Side-chain choices in an antibody Fv against acyl carrier protein

The starting design was an antibody Fv modelled against a bacterial acyl carrier protein, where it sat across a mostly helical surface and an adjoining loop. All structures here were computed, and every gain or loss in binding came from prediction, with nothing measured at the bench.

Target sequence: MTDLEKYTNVFTELFAKSADEVKKLHYQDILEWDSVGHMTLISSLEEAFDIMMETDDIIDFESYEKGIEILKKYGVSFDA

Starting design: VH: QVQLQESGPGLVKPSQTLSLTCSFSGFSLSNFKLGVGWIRQPSGKGLEWLAYIRSNGKKYYNPSLKSRLTISKDTSKNQVSLKITSVTAADTAVYFCARRFLHYLDYWGQGTLVTVSS VL: DIQMTQSTSSLSASVGDRVTITCRASQRIYFYLAWYQQKPGKAVKLLIYYTSTLQSGVPSRFSGSGSGTDYTLTISSLQQEDFATYFCQQFHNRTFTFGQGTKLEIK

Backbone model:
Amino acid sequence: MTDLEKYTNVFTELFAKSADEVKKLHYQDILEWDSVGHMTLISSLEEAFDIMMETDDIIDFESYEKGIEILKKYGVSFDA
Amino acid sequence: QVQLQESGPGLVKPSQTLSLTCSFSGFSLSNFKLGVGWIRQPSGKGLEWLAYIRSNGKKYYNPSLKSRLTISKDTSKNQVSLKITSVTAADTAVYFCARRFLHYLDYWGQGTLVTVSS
Amino acid sequence: DIQMTQSTSSLSASVGDRVTITCRASQRIYFYLAWYQQKPGKAVKLLIYYTSTLQSGVPSRFSGSGSGTDYTLTISSLQQEDFATYFCQQFHNRTFTFGQGTKLEIK
């Protein structure tokens, strides 16, 4: 399973949406991505990639696309 | 339903190795969000986290006790084991295992008392 | 390491009282604070995670709040079954740290 597939699966499993739907999501675009859903998402990504995100990065994680940029800081490679 | 149960020797002599087993049901360690941890409580005192093991096999230990602890899992038996070497009276406690869900311990066993005595 | 301090070791209250239990971190924490309930001879029960989110099956009279270094568990109207010891817990740098516990006793 590639890092991109693993990343995407965290979103699709948590939010019960398709891969195509989650790729365009921003914080609060759906009811499930509220503050509790956000911390569950962050915690799930930390576990999936064995990282601990800094507070500013957790706050800045506003979308699926932004999350890809942020996780690169932690050594996650999204290369196919 | 999620259940965890500790088993241990009850009584251990000083300098020996304490071995504990956590048997669990209602979940498996196939989900990356899950793990099993060990916590102890000496009589009349607070909770002290000892170790946890993740579904991917990664292990984490309380730094103050790390040199004496070994955690392992047997996924086929739904069991997690903890060993504590070179025990002293300070290791007398009730030992709990608990399911780790992300950064929390959401289901606990009833605990098992282990007494270290000559 | 972050240390979690519950300065009150024992608290007496009556059924129907509003009770607040406090927990202080040795440095600022932001996200991963939980509260647990322990009764003698019983499995420990998770009450609250992410500072303020109730675990499934926990009565709504329990609530959590706090920020920075100061965190609280509140029971809005104490019931007989709520007499227990309460622990806060932090997760930081892959480790779990508990407060010392606060025992809530019948007055």
């Amino acid at each position: 399973m590639t890092d991109l597939e693993k990343y995407t699966n965290v979103f699709t499993e948590l939010f019960a949406k398709s891969a195509d739907e989650v790729k365009k999501l921003h914080y609060q675009d759906i009811l499930e991505w509220d503050s509790v859903g956000h911390m569950t998402l962050i915690s799930s990504l930390e576990e999936a990639f064995d990282i601990m995100m800094e507070t500013d990065d957790i706050i800045d994680f506003e979308s699926y696309e932004k999350g890809i940029e942020i996780l690169k800081k932690y050594g996650v490679s999204f290369d196919a | 339903q999620v259940q965890l149960q500790e088993s241990g020797p009850g009584l251990v002599k000083p300098s020996q190795t304490l071995s504990l087993t956590c048997s669990f049901s209602g979940f498996s360690l196939s989900n990356f969000k899950l793990g099993v941890g060990w916590i102890r409580q000496p009589s009349g005192k607070g909770l002290e986290w000892l170790a946890y093991i993740r579904s991917n096999g990664k292990k984490y230990y309380n730094p103050s006790l790390k040199s004496r602890l070994t955690i392992s899992k047997d996924t086929s038996k739904n069991q997690v084991s903890l060993k504590i070497t070179s025990v002293t009276a300070a290791d007398t406690a009730v030992y709990f295992c608990a399911r780790r869900f992300l950064h929390y311990l959401d289901y606990w066993g009833q605990g098992t008392l282990v007494t270290v005595s000559s | 390491d972050i240390q979690m301090t519950q300065s009150t070791s024992s608290l007496s209250a009556s059924v129907g009282d509003r009770v607040t239990i406090t927990c202080r971190a040795s440095q600022r924490i932001y996200f991963y604070l939980a509260w647990y309930q322990q009764k003698p001879g019983k499995a420990v029960k998770l009450l609250i995670y992410y500072t303020s989110t109730l675990q499934s099956g926990v009565p709504s009279r329990f609530s959590g709040s706090g920020s920075g270094t100061d965190y609280t568990l509140t029971i809005s109207s104490l019931q007989q079954e709520d007499f227990a010891t309460y622990f806060c817990q932090q997760f930081h740098n892959r480790t779990f740290t508990f407060g010392q516990g606060t025992k809530l006793e019948i007055k």

HC and LC mark the binder's heavy and light chains. Numbering is sequential along each chain and follows no antibody scheme.

The HC faced an acidic patch made of target E46, E47 and D50. HC R54, K58 and R100 formed salt bridges there, HC Y60 and H103 added hydrogen bonds, and HC F32 and L102 rested against the helix around target S43 to A48. The LC covered a more hydrophobic area, including target V36, M39, M52 and I58, mostly with aromatic side chains. It also reached the acidic patch through LC Y32 and R94. Each mutant was compared with the working design, meaning the best one up to that point.

1. LC R94Y made the binder stickier toward the target in the prediction. The arginine in CDR-L3 had formed a salt bridge with target D50, hydrogen-bonded to its backbone and leaned on target M52. Tyrosine gave up the salt bridge but kept the backbone bond and lay against both residues. A ring with a polar tip apparently suited this loop better than a flexible, charged side chain. The change went into the working design.

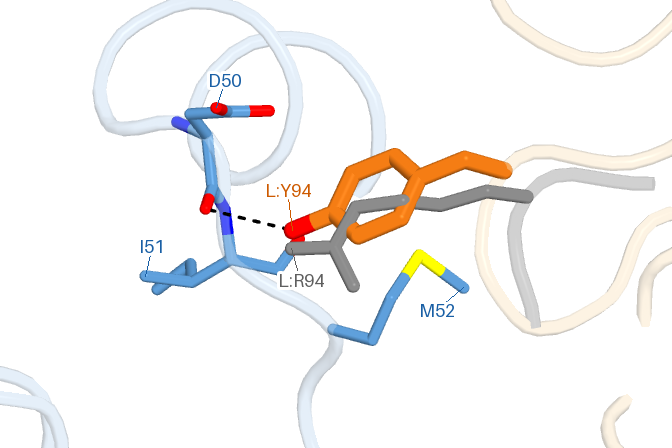
LC R94Y beside target D50, I51 and M52, with the old side chain in gray, the new one in orange and the target residues in blue. Dashes in these pictures mark polar contacts in a single prediction; the text counts only contacts that most of the models share.

2. With LC Y32F, predicted binding went down sharply. This CDR-L1 tyrosine had touched target M39, S43 and E46 and made a hydrogen bond to E46. The mutant could not be placed reliably on the target, so its contacts were unknown. Since phenylalanine lacks only the hydroxyl, the bond to the glutamate was the likeliest thing missing. The tyrosine stayed.

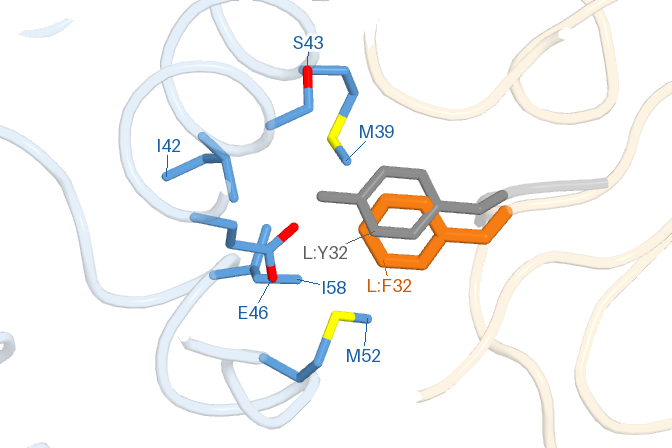
LC Y32F laid onto the working design's pose, with target M39, S43, E46 and nearby residues.

3. After LC F91K, modelled binding was far worse than that of the working design. The phenylalanine in CDR-L3 had rested on target M52, and the lysine version gave no trustworthy pose to inspect. Methionine generally pairs well with aromatic rings, so the change probably removed a useful nonpolar contact while putting a charge where it was hard to solvate. It was dropped.

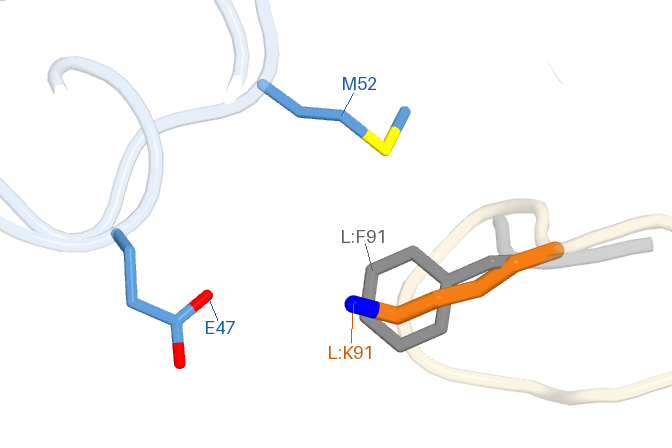
LC F91K with target E47 and M52.

4. HC R54N left the binder less sticky in the model. From CDR-H2, the arginine had lain along target E47, bonded to its backbone and paired with its charge. Asparagine managed a hydrogen bond to E47, and the binder shifted on the target. The shorter, neutral side chain seemed unable to replace arginine's combination of reach and charge, and HC R54 was retained.

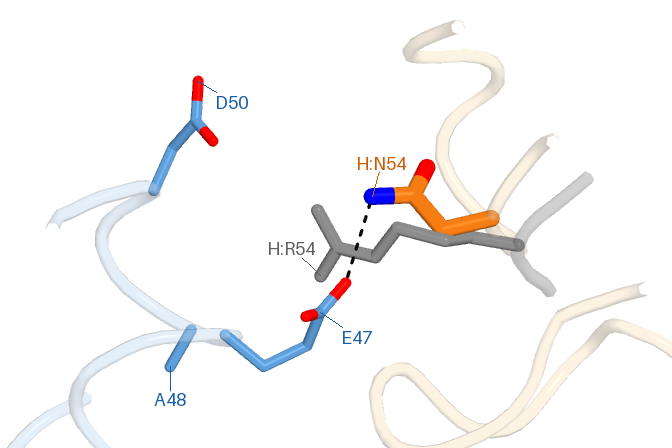
HC R54N near target E47, A48 and D50.

5. With HC R100K, computed binding went up by a large margin. Both side chains formed a salt bridge from CDR-H3 to target E47, so the visible differences lay elsewhere. HC N56 gained a hydrogen bond to target D50, HC L102 reached target S44, and LC Y94 picked up target I51. The slimmer lysine may have let the surrounding loops settle more closely while preserving the charge pair. It was carried forward alongside LC R94Y.

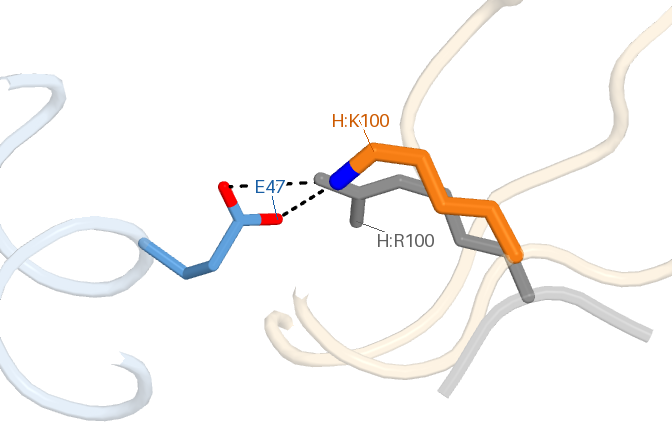
HC R100K and target E47.

6. Predicted binding after LC Y30T was on par with that of the working design. The CDR-L1 tyrosine had sat against target T55, whereas threonine only grazed target M53 and T55. Elsewhere, LC F31 gained contact with target I59 and HC N56 lost its bond to target D50. Either these effects offset each other or the ring had contributed little. The working design kept LC Y30.

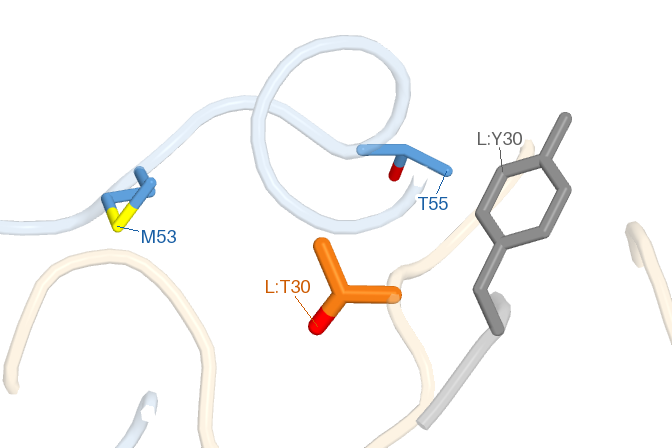
LC Y30T next to target M53 and T55.

7. HC Y60R made the binder neither more nor less sticky in the prediction. Although this CDR-H2 tyrosine had bonded to target D50 in the starting design, it had no consistent target contact in the working design, and arginine found none either. Extra positive charge seemed to offer little without an acidic partner to engage. The change was not adopted.

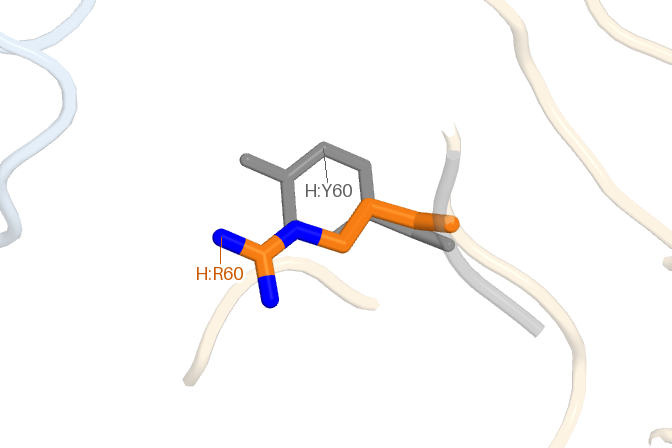
HC Y60R, with no target residue close enough to be drawn.

8. With HC H103R, modelled binding went down. The CDR-H3 histidine had fitted against target S43 and E47 while hydrogen-bonding to target E46. Arginine made a salt bridge to E46 but lost that packing. The contacts from HC N56 to target D50 and from HC L102 to target S44 also disappeared, though LC Y50 gained one with target V36. The new charge pair apparently did not make up for the disturbed fit, and histidine stayed.

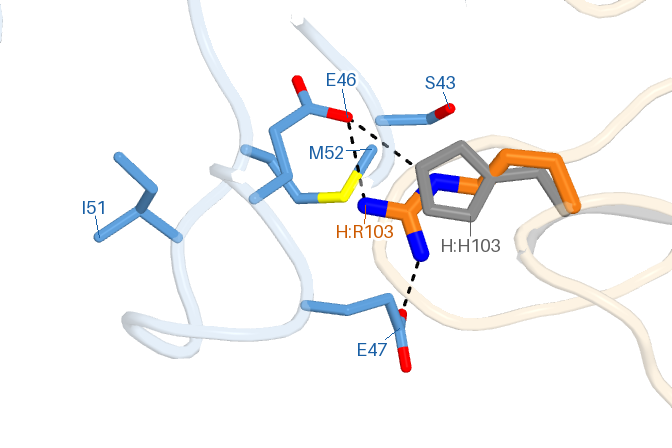
HC H103R among target S43, E46, E47, I51 and M52.

9. After HC H103K, binding was predicted to be worse than that of the working design. In place of histidine's hydrogen bond, lysine formed salt bridges with target E46 and E47, and it lay against target S43 and E46. Those contacts looked favorable and did not explain the result. Taken with the arginine mutant, it suggested that a compact ring suited this spot better than a long cation, which is costly to desolvate and hold still. HC H103 was kept again.

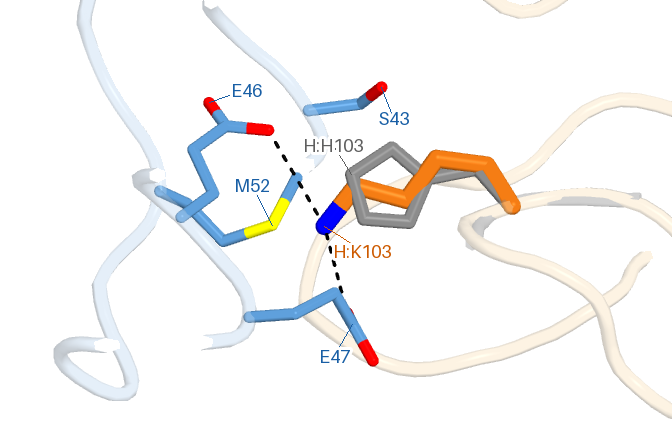
HC H103K with target S43, E46, E47 and M52.

10. LC Y94S rendered the binder less sticky in the calculation. In the working design, the tyrosine had bonded to the backbone of target D50 and M52 and covered target I51 and M52. Serine merely brushed M52. It still had a hydroxyl, but probably lacked the length that had let both tyrosine and the original arginine reach the loop backbone. Tyrosine remained in place.

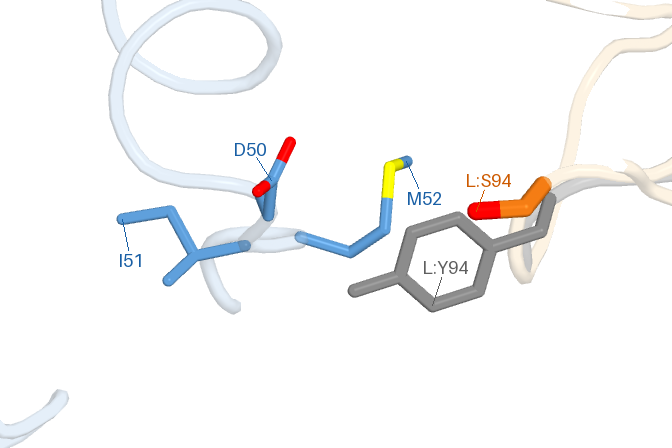
LC Y94S beside target D50, I51 and M52.

11. With LC Y50W, expected binding fell. Both rings, on CDR-L2, contacted target M39 and T40, but only tyrosine hydrogen-bonded to target S43. The mutant also lost the bond from HC N56 to target D50 and the contact between LC T53 and target V36. The missing hydroxyl and the extra bulk were both plausible causes, and this mutant could not separate them. It was set aside.

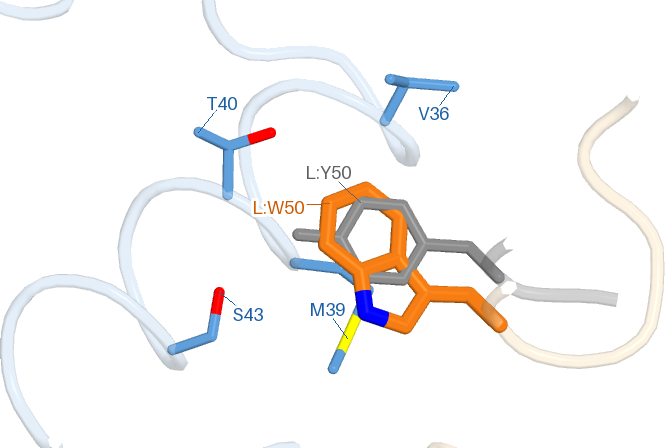
LC Y50W near target V36, M39, T40 and S43.

12. Computed binding after LC T53A was better than that of the working design. Threonine and alanine both touched target V36 from CDR-L2, and the only other difference was that LC Y94 lost contact with target I51. The contacts therefore gave no clear reason for the gain. Possibly a small nonpolar group sat more comfortably against valine than a branched, polar one. The change joined LC R94Y and HC R100K in the working design.

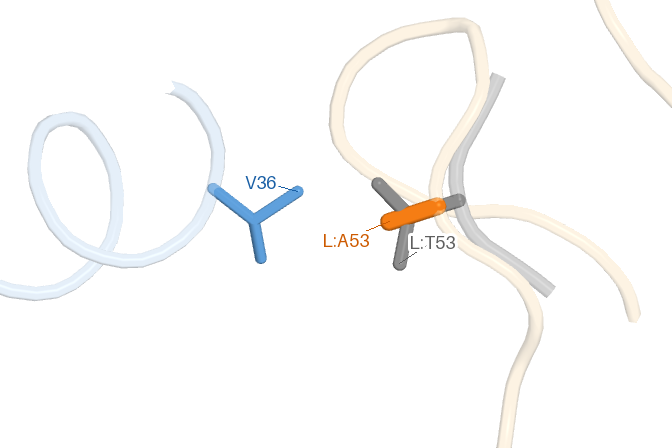
LC T53A and target V36.

13. HC L102R made the binder far less sticky in the model. The CDR-H3 leucine had nestled against target S43 and S44, and no dependable pose emerged with arginine. Small serines leave the helix surface open to close packing, so a long, charged side chain may have been hard to accommodate, even with acidic residues nearby. Leucine was retained.

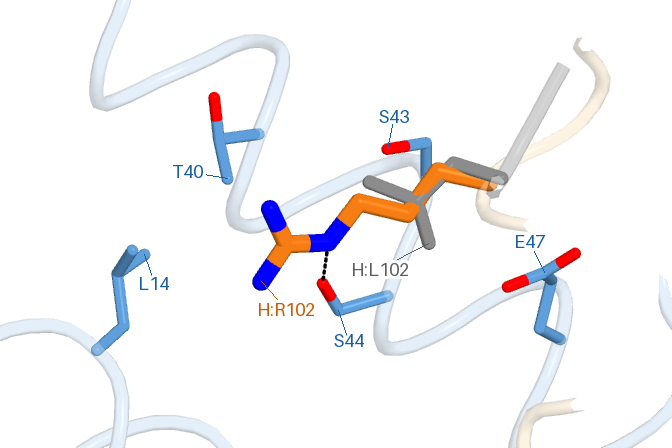
HC L102R with target L14, T40, S43, S44 and E47.

14. With HC N56G, predicted binding dropped. The CDR-H2 asparagine had hydrogen-bonded to target D50, while glycine made no lasting contact. HC Y60 took up a bond to D50 and LC Y94 regained target I51, but these did not rescue the mutant. Since mutant 6 had lost the same asparagine bond at no net cost, added loop flexibility from glycine may also have mattered. The asparagine stayed.

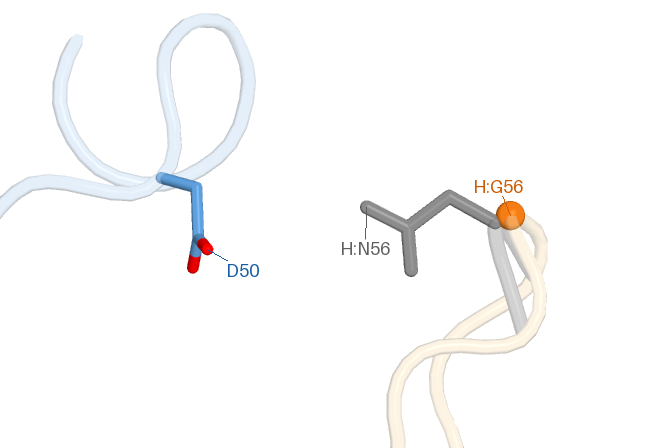
HC N56G next to target D50.

15. After LC Y32Q, modelled binding was worse than that of the working design. Glutamine kept the contact with target M39 but lost the tyrosine's hold on target S43 and E46, hydrogen bond included. HC H103 rearranged, bonding to target S43 and E47 instead of E46 and moving its packing from E47 to E46, while HC N56 let go of target D50. Together with LC Y32F, this suggested that the site needed both the ring and the hydroxyl it positioned. The change was discarded.

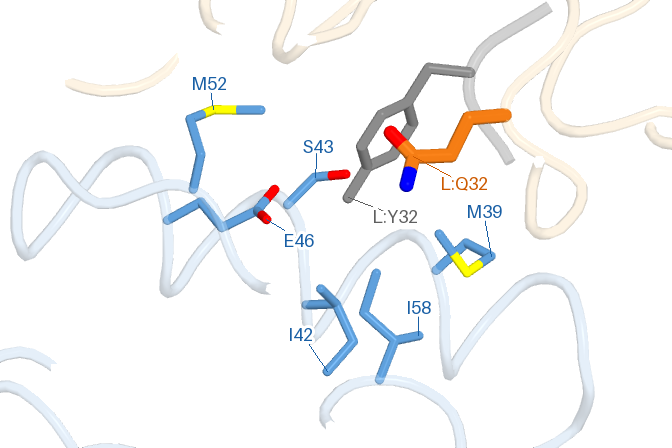
LC Y32Q among target M39, I42, S43, E46, M52 and I58.

The best design overall was LC R94Y + HC R100K + LC T53A. It was predicted to bind far better than the starting design, and its interface was modelled with confidence.

Final design: VH: QVQLQESGPGLVKPSQTLSLTCSFSGFSLSNFKLGVGWIRQPSGKGLEWLAYIRSNGKKYYNPSLKSRLTISKDTSKNQVSLKITSVTAADTAVYFCARKFLHYLDYWGQGTLVTVSS VL: DIQMTQSTSSLSASVGDRVTITCRASQRIYFYLAWYQQKPGKAVKLLIYYTSALQSGVPSRFSGSGSGTDYTLTISSLQQEDFATYFCQQFHNYTFTFGQGTKLEIK

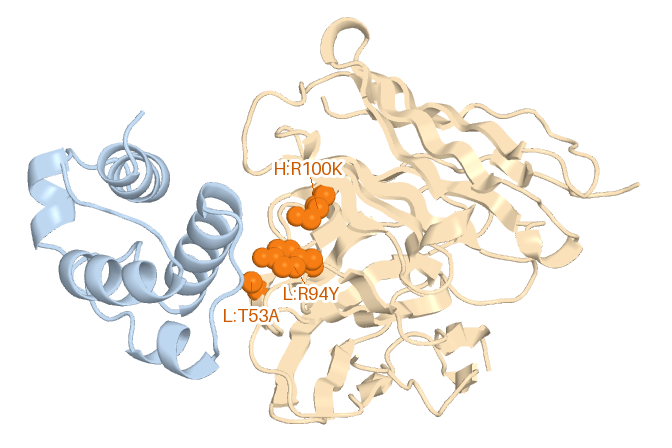
The whole final complex, with the target in pale blue, the binder in pale orange and the side chains that differ from the start as orange spheres.

On the acidic patch of this target, the predictions favored well-placed charges and hydrogen bonds. Target E47 was best served by arginine at HC 54 and lysine at HC 100. Target E46 was best met by histidine at HC 103 and tyrosine at LC 32, both rings that packed as well as bonded. At target D50, asparagine was preferred to glycine at HC 56, next to an untested salt bridge from HC K58.

Around that patch, the predictions favored close packing: leucine at HC 102 against target S43 and S44, phenylalanine at LC 91 on target M52, tyrosine at LC 94 along the target's D50 to M52 loop, tyrosine at LC 50 by target M39, T40 and S43, and a small alanine at LC 53 against target V36. LC 30 and HC 60 each tolerated the one alternative tried. The changes to avoid, as modelled, were removing the hydroxyl from the bonding tyrosines, shortening side chains that reached the target backbone, and putting long cations at LC 91, HC 102 or HC 103 simply because the target is acidic.